# Mutating a minibinder against a GNAT family acetyltransferase

The target is a GNAT family acetyltransferase from Lachnospiraceae, possibly a single domain of it.

Target sequence: MNEIGEKETDEELLKGLISRINIADANEDVSFDVIWKDNHAAGFAFYSVDGGIKGVIPPGYGYIMEFYVEETWRRKGIGTDCVRRICERLKKVGCENIYLTSVPGSEEFWKNCGFTSTDLLDPDNGLHIWIRNI

Starting minibinder: SDSDRRSRAILFVAGRLRPDDDDDDDDDEERYNRLSPEDQRLADEFATDLLNFSDSTQEIVQDELYNLDSPITPALLRKIIAVLRYIGRREQ

The two are predicted to dock like this:
């Protein structure tokens, strides 16, 4: 779920974002980061050390569950720099690989961040799994 | 009034920021007064940003925070404020 805002009311989006903040606060393996530009939230990242996908991804991979940079800040390096920091944090806690699924239209961004599309599919959404060795 | 609503929102979050010294008999105003100046500022910011939303949205936010099993840390509150500001900007 890499999309924020187009399919939900402001109330549904707000509840979902607050719920994710609360989940990350309650679980040391889960993080919710605000991506700042100056004094403004330019985006959000929701990521974890993951338990895996049976038969597809072994446990212990990093997993980027949601990643969003507001359109006005895209292609200015903010997103790429944030992904680099996420990878560094996940490496420090022992992850050797990170995976995600990319919504249509984000593939070049993830490729530029060092992820490679695989033939593996996420059984929940049917999207190709992308992996980066870190 | 907006002043009364703001005060209630400030006191709501202040009552949840300091559970480490939790005295069930303390009212929310006493808890606010014991917060550091920085944490008081965060509670004030939360209320200011929350009041920009409709009453139903304010209730949703407060319900989500009320139902937490754990105390609200300043770090968590900063993230909540960031989300409130982000959503509020989308309506402009």
């Amino acid at each position: 779920m890499n999309e924020i805002g187009e399919k939900e009311t402001d109330e549904e989006l707000l509840k979902g974002l607050i719920s994710r903040i609360n989940i990350a606060d309650a679980n040391e393996d889960v993080s919710f980061d605000v991506i700042w530009k100056d004094n403004h939230a330019a985006g959000f990242a929701f990521y974890s050390v993951d338990g895996g996908i049976k038969g597809v991804i072994p446990p212990g991979y990093g997993y980027i569950m949601e990643f969003y940079v507001e359109e006005t800040w895209r292609r200015k390096g903010i997103g790429t720099d944030c992904v680099r920091r996420i990878c560094e944090r996940l490496k420090k806690v022992g992850c050797e690989n990170i995976y995600l699924t990319s919504v249509p239209g984000s593939e070049e961004f993830w490729k530029n961040c060092g992820f490679t599309s695989t033939d593996l599919l996420d059984p929940d959404n049917g999207l190709h799994i992308w992996i980066r060795n870190i | 009034s907006d002043s009364d609503r703001r005060s209630r929102a400030i006191l709501f979050v202040a009552g949840r920021l300091r559970p480490d010294d939790d005295d069930d008999d303390d009212d929310d105003e006493e808890r606010y007064n014991r917060l550091s100046p920085e944490d008081q500022r965060l509670a004030d910011e939360f209320a200011t940003d929350l009041l920009n939303f409709s009453d139903s949205t304010q209730e949703i936010v407060q319900d989500e925070l009320y139902n937490l099993d754990s105390p609200i840390t300043p770090a968590l509150l900063r993230k909540i404020i960031a989300v409130l500001r982000y959503i509020g900007r989308r309506e402009q």

Every structure and every effect on binding described here is a computed prediction, not a measurement.

## T57H and V61M

Does the T57H, V61M mutant show enhanced predicted affinity over the starting design?

Result: No, greatly diminished. Both positions lie in binder helix 4. T57 rests against target E11 and hydrogen-bonds to it, whereas histidine only grazes that area, and the bond from neighboring binder S56 to E11 disappears too. M61 keeps valine's contacts with target L14 and I18. Losing the hold on E11 is a plausible cause, although the longer methionine may share the blame.

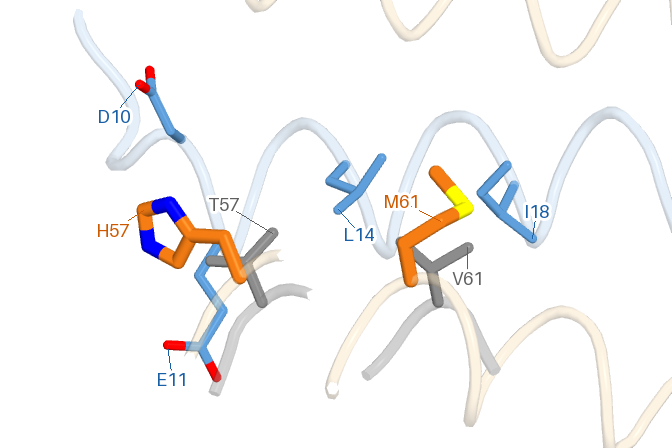
T57H and V61M near target D10, E11, L14 and I18, with old side chains gray, new ones orange and target residues blue. Only one of the repeated predictions is pictured each time, with dashes for its possible hydrogen bonds; a bond that most other predictions lack is treated as absent in the text.

## K79W and Y86F

Is predicted binding worse or better with K79W and Y86F?

Result: Far worse. In binder helix 5, K79 lies against target I21 and V34 and hydrogen-bonds to the backbone of F32. Binder Y86 touches target F44 and hydrogen-bonds to Y68. The mutations remove both the lysine's amino group and the tyrosine's hydroxyl. The mutant cannot be placed reliably on the target, so its contacts are unknown, and the two effects cannot be separated here.

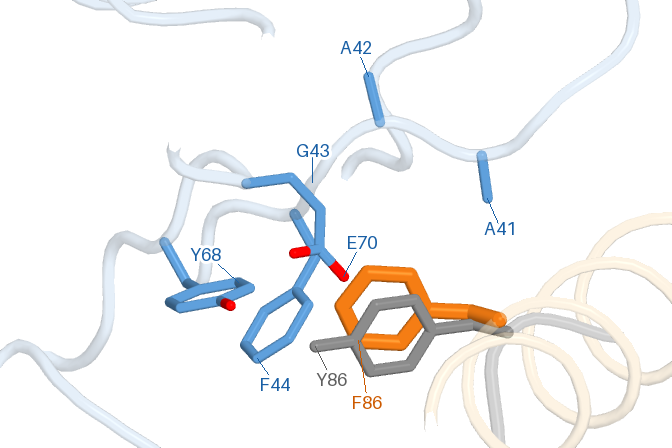
Y86F beside target A41, F44, Y68 and E70.

## K79H

Would dropping K79H from the panel mean missing a better predicted binder?

Result: No, drop it; predicted binding declines sharply. This mutation alone leaves the binder without a dependable position on the target. Lysine offers a slender hydrocarbon stem to target I21 and V34 and an amino tip to the F32 backbone. A shorter, stiffer histidine probably cannot do both jobs.

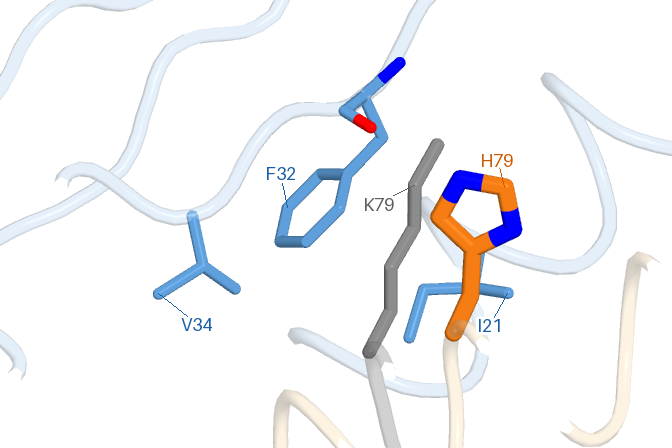
K79H beside target I21, F32 and V34.

## S54D and K79E

How would S54D and K79E change the modelled interaction?

Result: They would weaken it greatly, and again no trustworthy arrangement emerges. Binder S54 sits in a loop and only brushes target E11, though an aspartate there could repel it. Glutamate at binder position 79 reverses the charge and cannot donate lysine's hydrogen bond to target F32. Given the K79H result, losing lysine is the likelier cause.

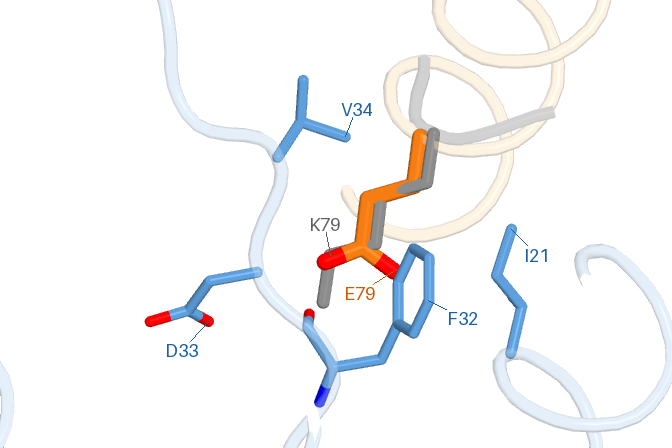
K79E beside target I21, F32, D33 and V34.

## L76V and R89W

With L76V and R89W, is predicted binding tightened or loosened?

Result: Seemingly neither. In binder helix 5, V76 touches target I21 and D25 just as leucine does. Farther along, binder R89 gives up a salt bridge with target E70 and a hydrogen bond to the A41 backbone, leaving tryptophan simply leaning on E70. A new bond from binder Y86 to E70 may compensate. Neither mutation is carried forward.

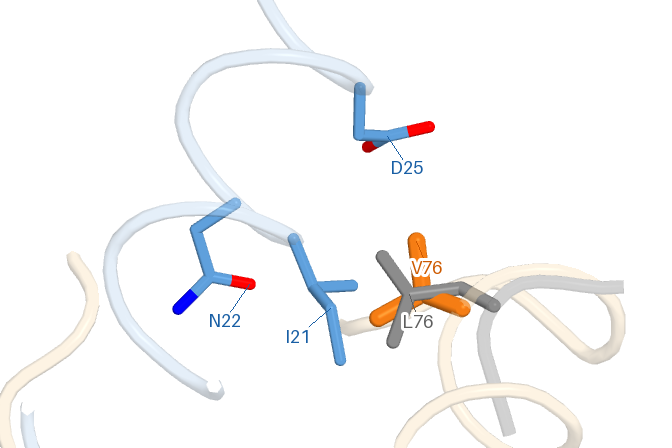
L76V beside target I21, N22 and D25.

## S54N and Y86H

Do S54N and Y86H enhance predicted affinity over the best design so far, which is still the starting one?

Result: No, it is comparable. Binder loop position 54 stays at the fringe of target E11. Binder H86 loses tyrosine's hydrogen bond to target Y68 but lies against F44, Y68 and E70. This suggests that the bond is dispensable when a ring still faces those aromatic residues. Neither mutation is kept.

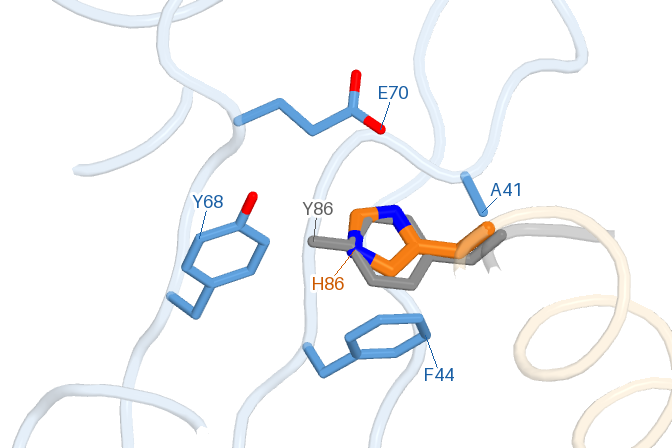
Y86H beside target A41, F44, Y68 and E70.

## Y86K

Is binding expected to be worse or better with Y86K?

Result: Much worse. Binder K86 still reaches target F44 and Y68, but the hydrogen bond to Y68 goes, as does the one from binder R89 to target A41. The histidine mutant loses both bonds without a clear penalty, so the likelier trouble is a flexible, charged chain replacing a flat ring against an aromatic patch.

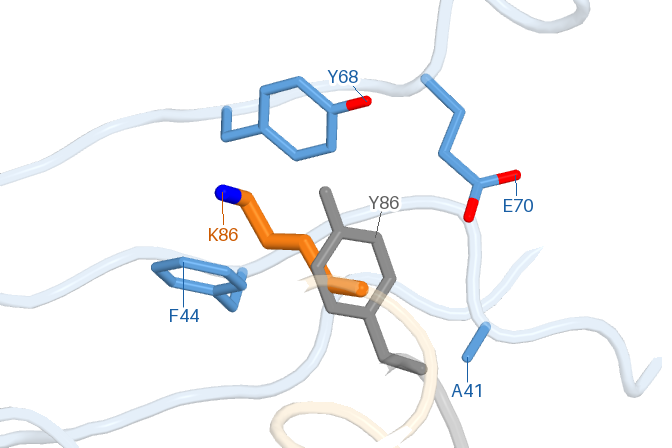
Y86K beside target A41, F44, Y68 and E70.

## I87K

If we set I87K aside, do we overlook a better predicted binder?

Result: No; computed binding falls steeply. I87, in binder helix 5, nestles against target D10, L13 and L14. Lysine keeps these neighbors and even adds a salt bridge to D10. The cost of holding a charge against the leucines, partly away from water, probably outweighs that attraction.

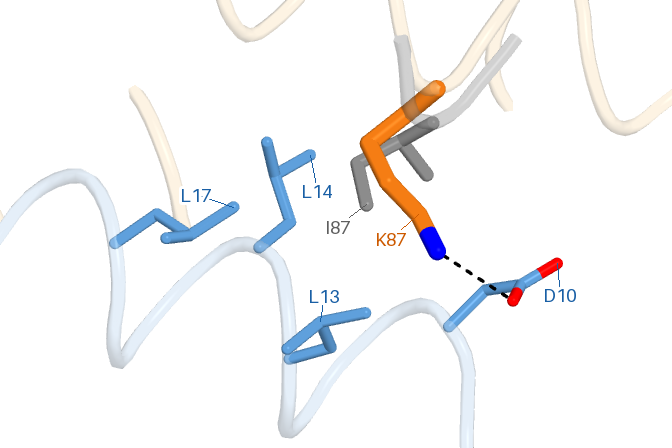
I87K beside target D10, L13, L14 and L17.

## T73S and Y86W

How would T73S and Y86W change the predicted interaction?

Result: They would strengthen it, and both are carried forward in the new best design so far. Binder W86 retains target F44 and Y68, extends to L13 and L17, and hydrogen-bonds to E70 in place of Y68. Its larger ring system seems to fill the hydrophobic patch more fully while still offering a hydrogen-bond donor. Binder loop position 73 only skims target D25 before and after, so tryptophan is the likelier contributor, though it is not tested alone.

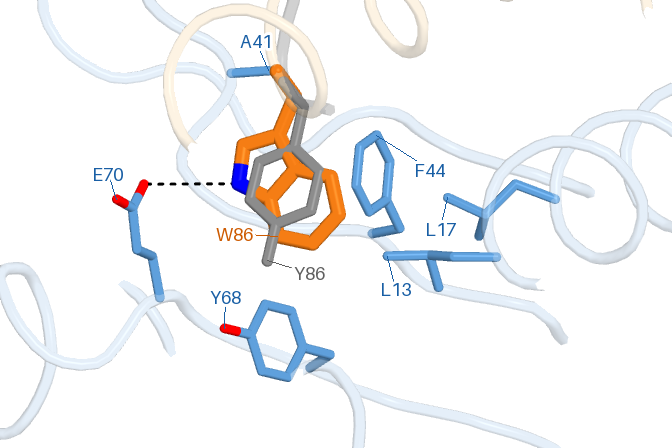
Y86W among target L13, L17, A41, F44, Y68 and E70.

## L76F

With L76F, is modelled binding tightened or loosened?

Result: Neither, by the look of it. Binder F76 keeps leucine's contacts with target I21 and D25 and adds N22. More hydrophobic bulk appears to earn little on this partly polar surface, and leucine stays.

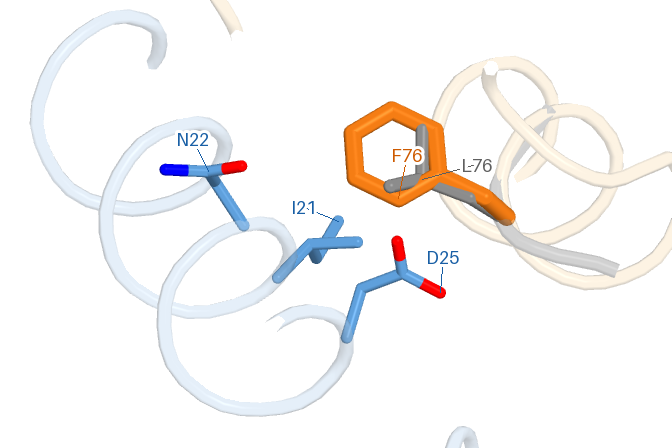
L76F beside target I21, N22 and D25.

## L76I and K79R

Does the L76I, K79R mutant show enhanced predicted affinity over the best design so far?

Result: No, severely diminished. Binder I76 has the same target neighbors as leucine. Binder R79 keeps target I21 and the bond to the F32 backbone but loses V34, while binder E64 slips off target I18. These modest changes do not fully explain so large a drop. Arginine's broad tip may fit poorly, in line with the other replacements of K79, but the branched isoleucine could also contribute.

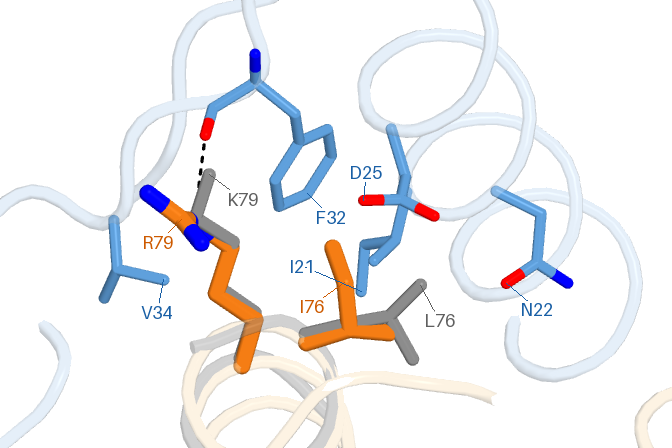
K79R and L76I beside target I21, N22, D25, F32 and V34.

## L68S

Is computed binding worse or better with L68S?

Result: Neither; it is essentially unchanged. Binder loop residue L68 rests on target N22. Serine nearly loses that contact, while a backbone hydrogen bond appears between binder E64 and N22. The leucine seems dispensable, but the mutation is not adopted.

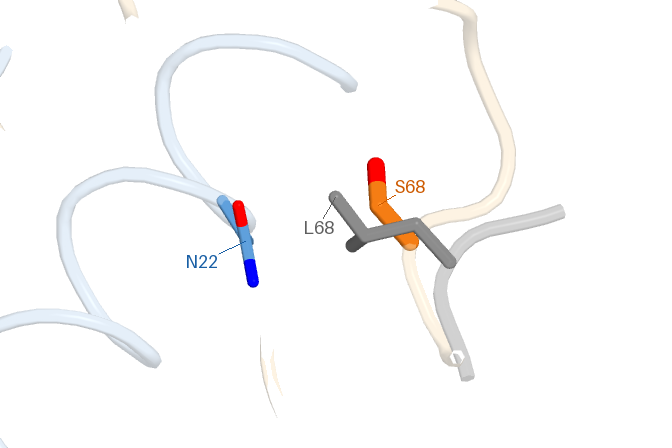
L68S beside target N22.

## R90Y and E91Q

Would leaving out the R90Y, E91Q mutant cost us a better predicted binder?

Result: No, leave it out; predicted binding declines. At the end of binder helix 5, R90 forms a salt bridge with target D10, while E91 brings a like charge near that aspartate. Q91 replaces the repulsion with a hydrogen bond, but Y90 loses the salt bridge and bonds to target E70 instead. Binder V83 and W86 also lose touch with target F44 and L13, respectively. Together these losses may outweigh any relief from glutamine.

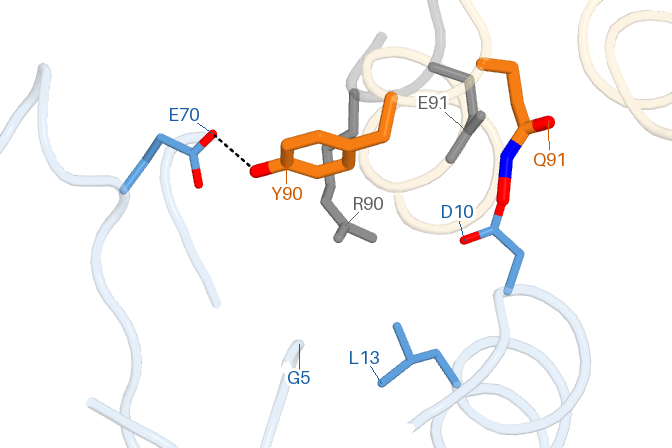
R90Y and E91Q near target G5, D10, L13 and E70.

## S56H and L84I

How would S56H and L84I change the computed interaction?

Result: They likely wouldn't change it. In binder helix 4, H56 loses serine's hydrogen bond to target E11, and binder T57 lets go of E11 too. In helix 5, I84 scarcely reaches target L14, which leucine contacts. Neither mutation is kept. Since the E11 bonds can go with little effect, their loss alone probably does not explain the T57H, V61M result.

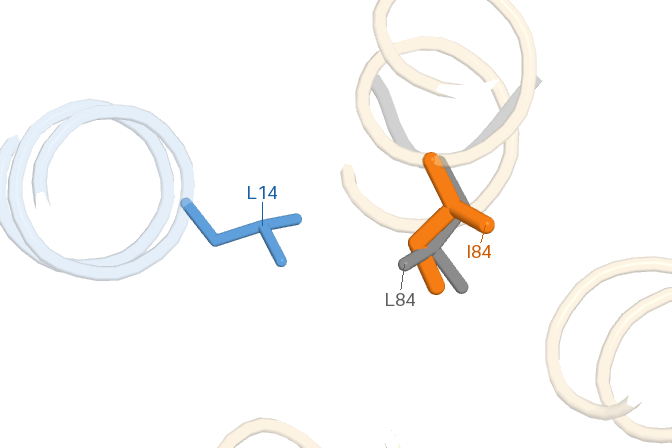
L84I beside target L14.

## L76K and W86Y

With L76K and W86Y, is predicted binding tightened or loosened?

Result: Seemingly neither. Returning binder position 86 to tyrosine gives up its contacts with target L13 and L17 and moves its hydrogen bond from E70 back to Y68. Meanwhile, binder K76 adds a hydrogen bond to target N22 and a salt bridge with D25. A gain at one site may offset a loss at the other, though this pair cannot establish that. L76 and W86 remain.

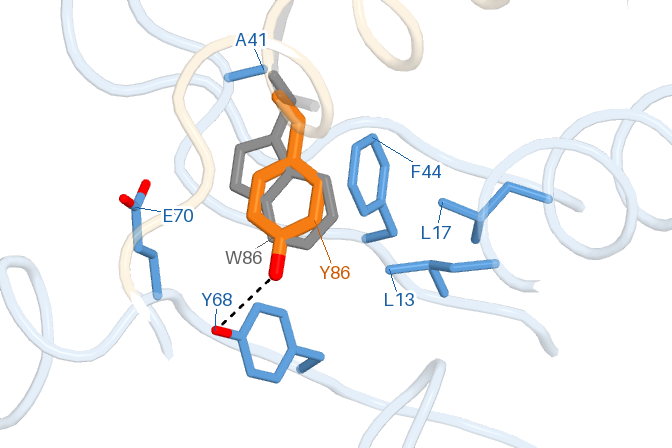
W86Y among target L13, L17, A41, F44, Y68 and E70.

## I60E and E64W

Do I60E and E64W enhance predicted affinity over the best design so far?

Result: No, it is diminished. In binder helix 4, I60 lies along target E11 and K15, whereas glutamate finds no lasting partner, perhaps because E11 repels it. Binder S56 also loses its bond to E11. Binder W64 keeps contact with target I18 and adds N22. The lost contacts point toward I60E, but the bulky tryptophan cannot be cleared.

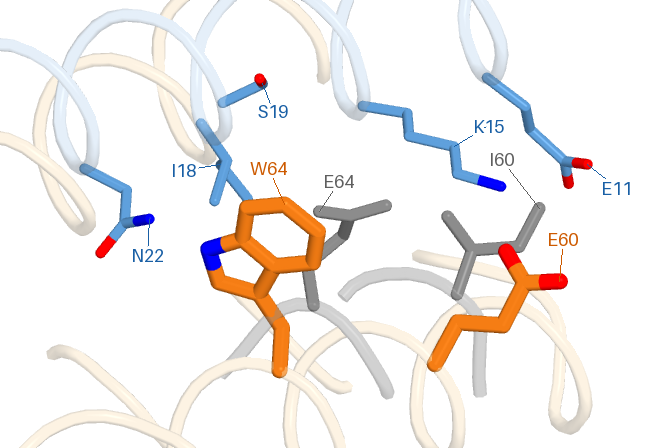
E64W and I60E near target E11, K15, I18, S19 and N22.

## L76G

Is predicted binding worse or better with L76G?

Result: Better, and L76G joins the best design so far. Without a side chain, binder position 76 hardly meets target I21 and D25. The gains appear nearby: binder loop residue I72 settles against target D25, and backbone hydrogen bonds link binder S73 to D25 and binder E64 to target N22. Glycine often destabilizes a helix, but here its small size or flexibility may let the adjoining loop approach the target.

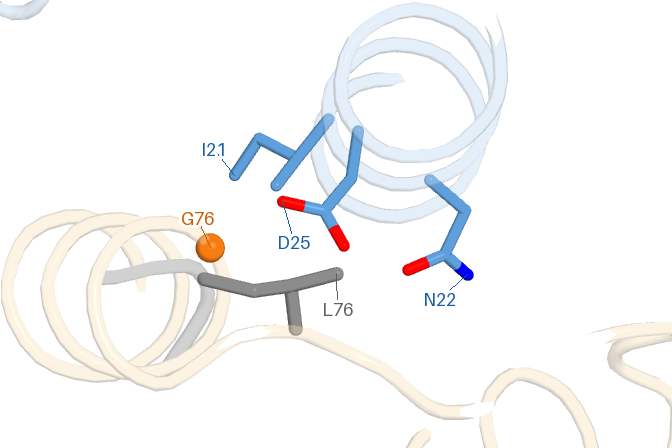
L76G beside target I21, N22 and D25.

## I60A and L68A

Would dropping the I60A, L68A mutant mean missing a better predicted binder?

Result: No, it is expected to bind about the same. A60 in binder helix 4 still touches target E11 and K15, and A68 in the binder loop still touches target N22. A methyl group appears sufficient at both sites. Neither mutation is carried forward.

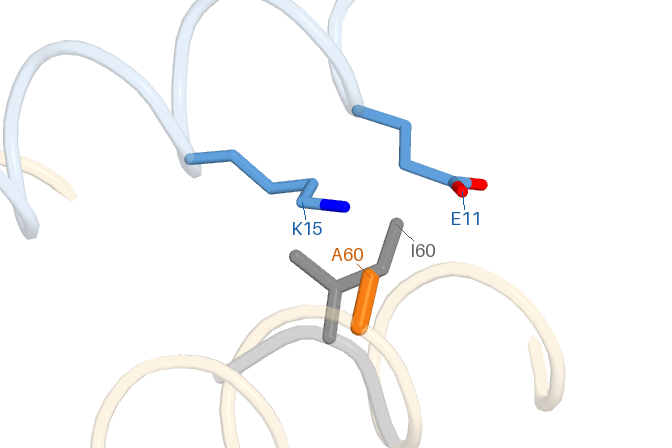
I60A beside target E11 and K15.

## The final design

The best design overall carries T73S, L76G and Y86W. It is predicted to bind far better than the starting design, and its interface is modelled with confidence.

Final sequence: SDSDRRSRAILFVAGRLRPDDDDDDDDDEERYNRLSPEDQRLADEFATDLLNFSDSTQEIVQDELYNLDSPISPAGLRKIIAVLRWIGRREQ

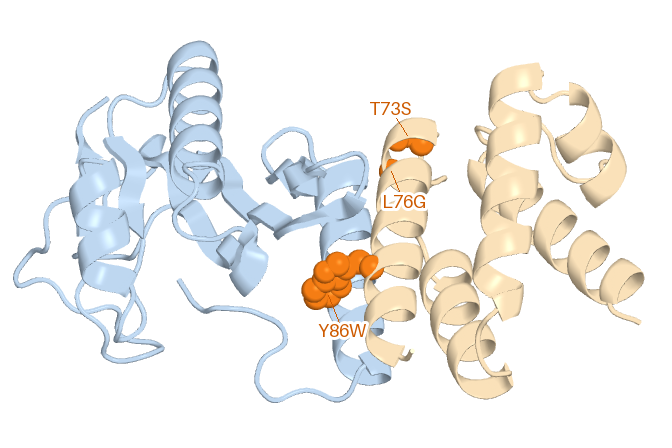
The whole final complex, with the target pale blue, the binder pale orange and the side chains that differ from the start as orange spheres.

## What this target wants from a binder

The predictions favor a binder that lays hydrophobic side chains along target L13, L14, L17, I18 and I21 and the adjoining strands. Binder V61, I80, A82, V83, L84 and I87 supply much of this surface, although I80, A82 and V83 are never varied. Position 87 is best kept hydrophobic, since lysine fares badly there despite forming a salt bridge.

The clearest preferences are at binder positions 79 and 86. Position 79 favors lysine, which crosses target I21 and V34 to reach the F32 backbone. Every mutant replacing it has far weaker predicted binding, though only histidine is tested alone. Position 86 favors an aromatic ring over lysine against target F44 and Y68, and the best design uses tryptophan, which also reaches L13 and L17 and bonds to E70.

Near target N22 and D25, the predictions favor glycine at binder position 76, apparently because it allows backbone hydrogen bonds nearby; extra bulk brings no clear gain. Binder positions 56, 68, 84 and 89 tolerate the replacements tried, and position 60 accepts alanine. On the weaker evidence of paired mutations, the predictions also favor keeping binder R90 opposite target D10, avoiding T57H with V61M, and avoiding an acidic residue at binder position 60 beside target E11.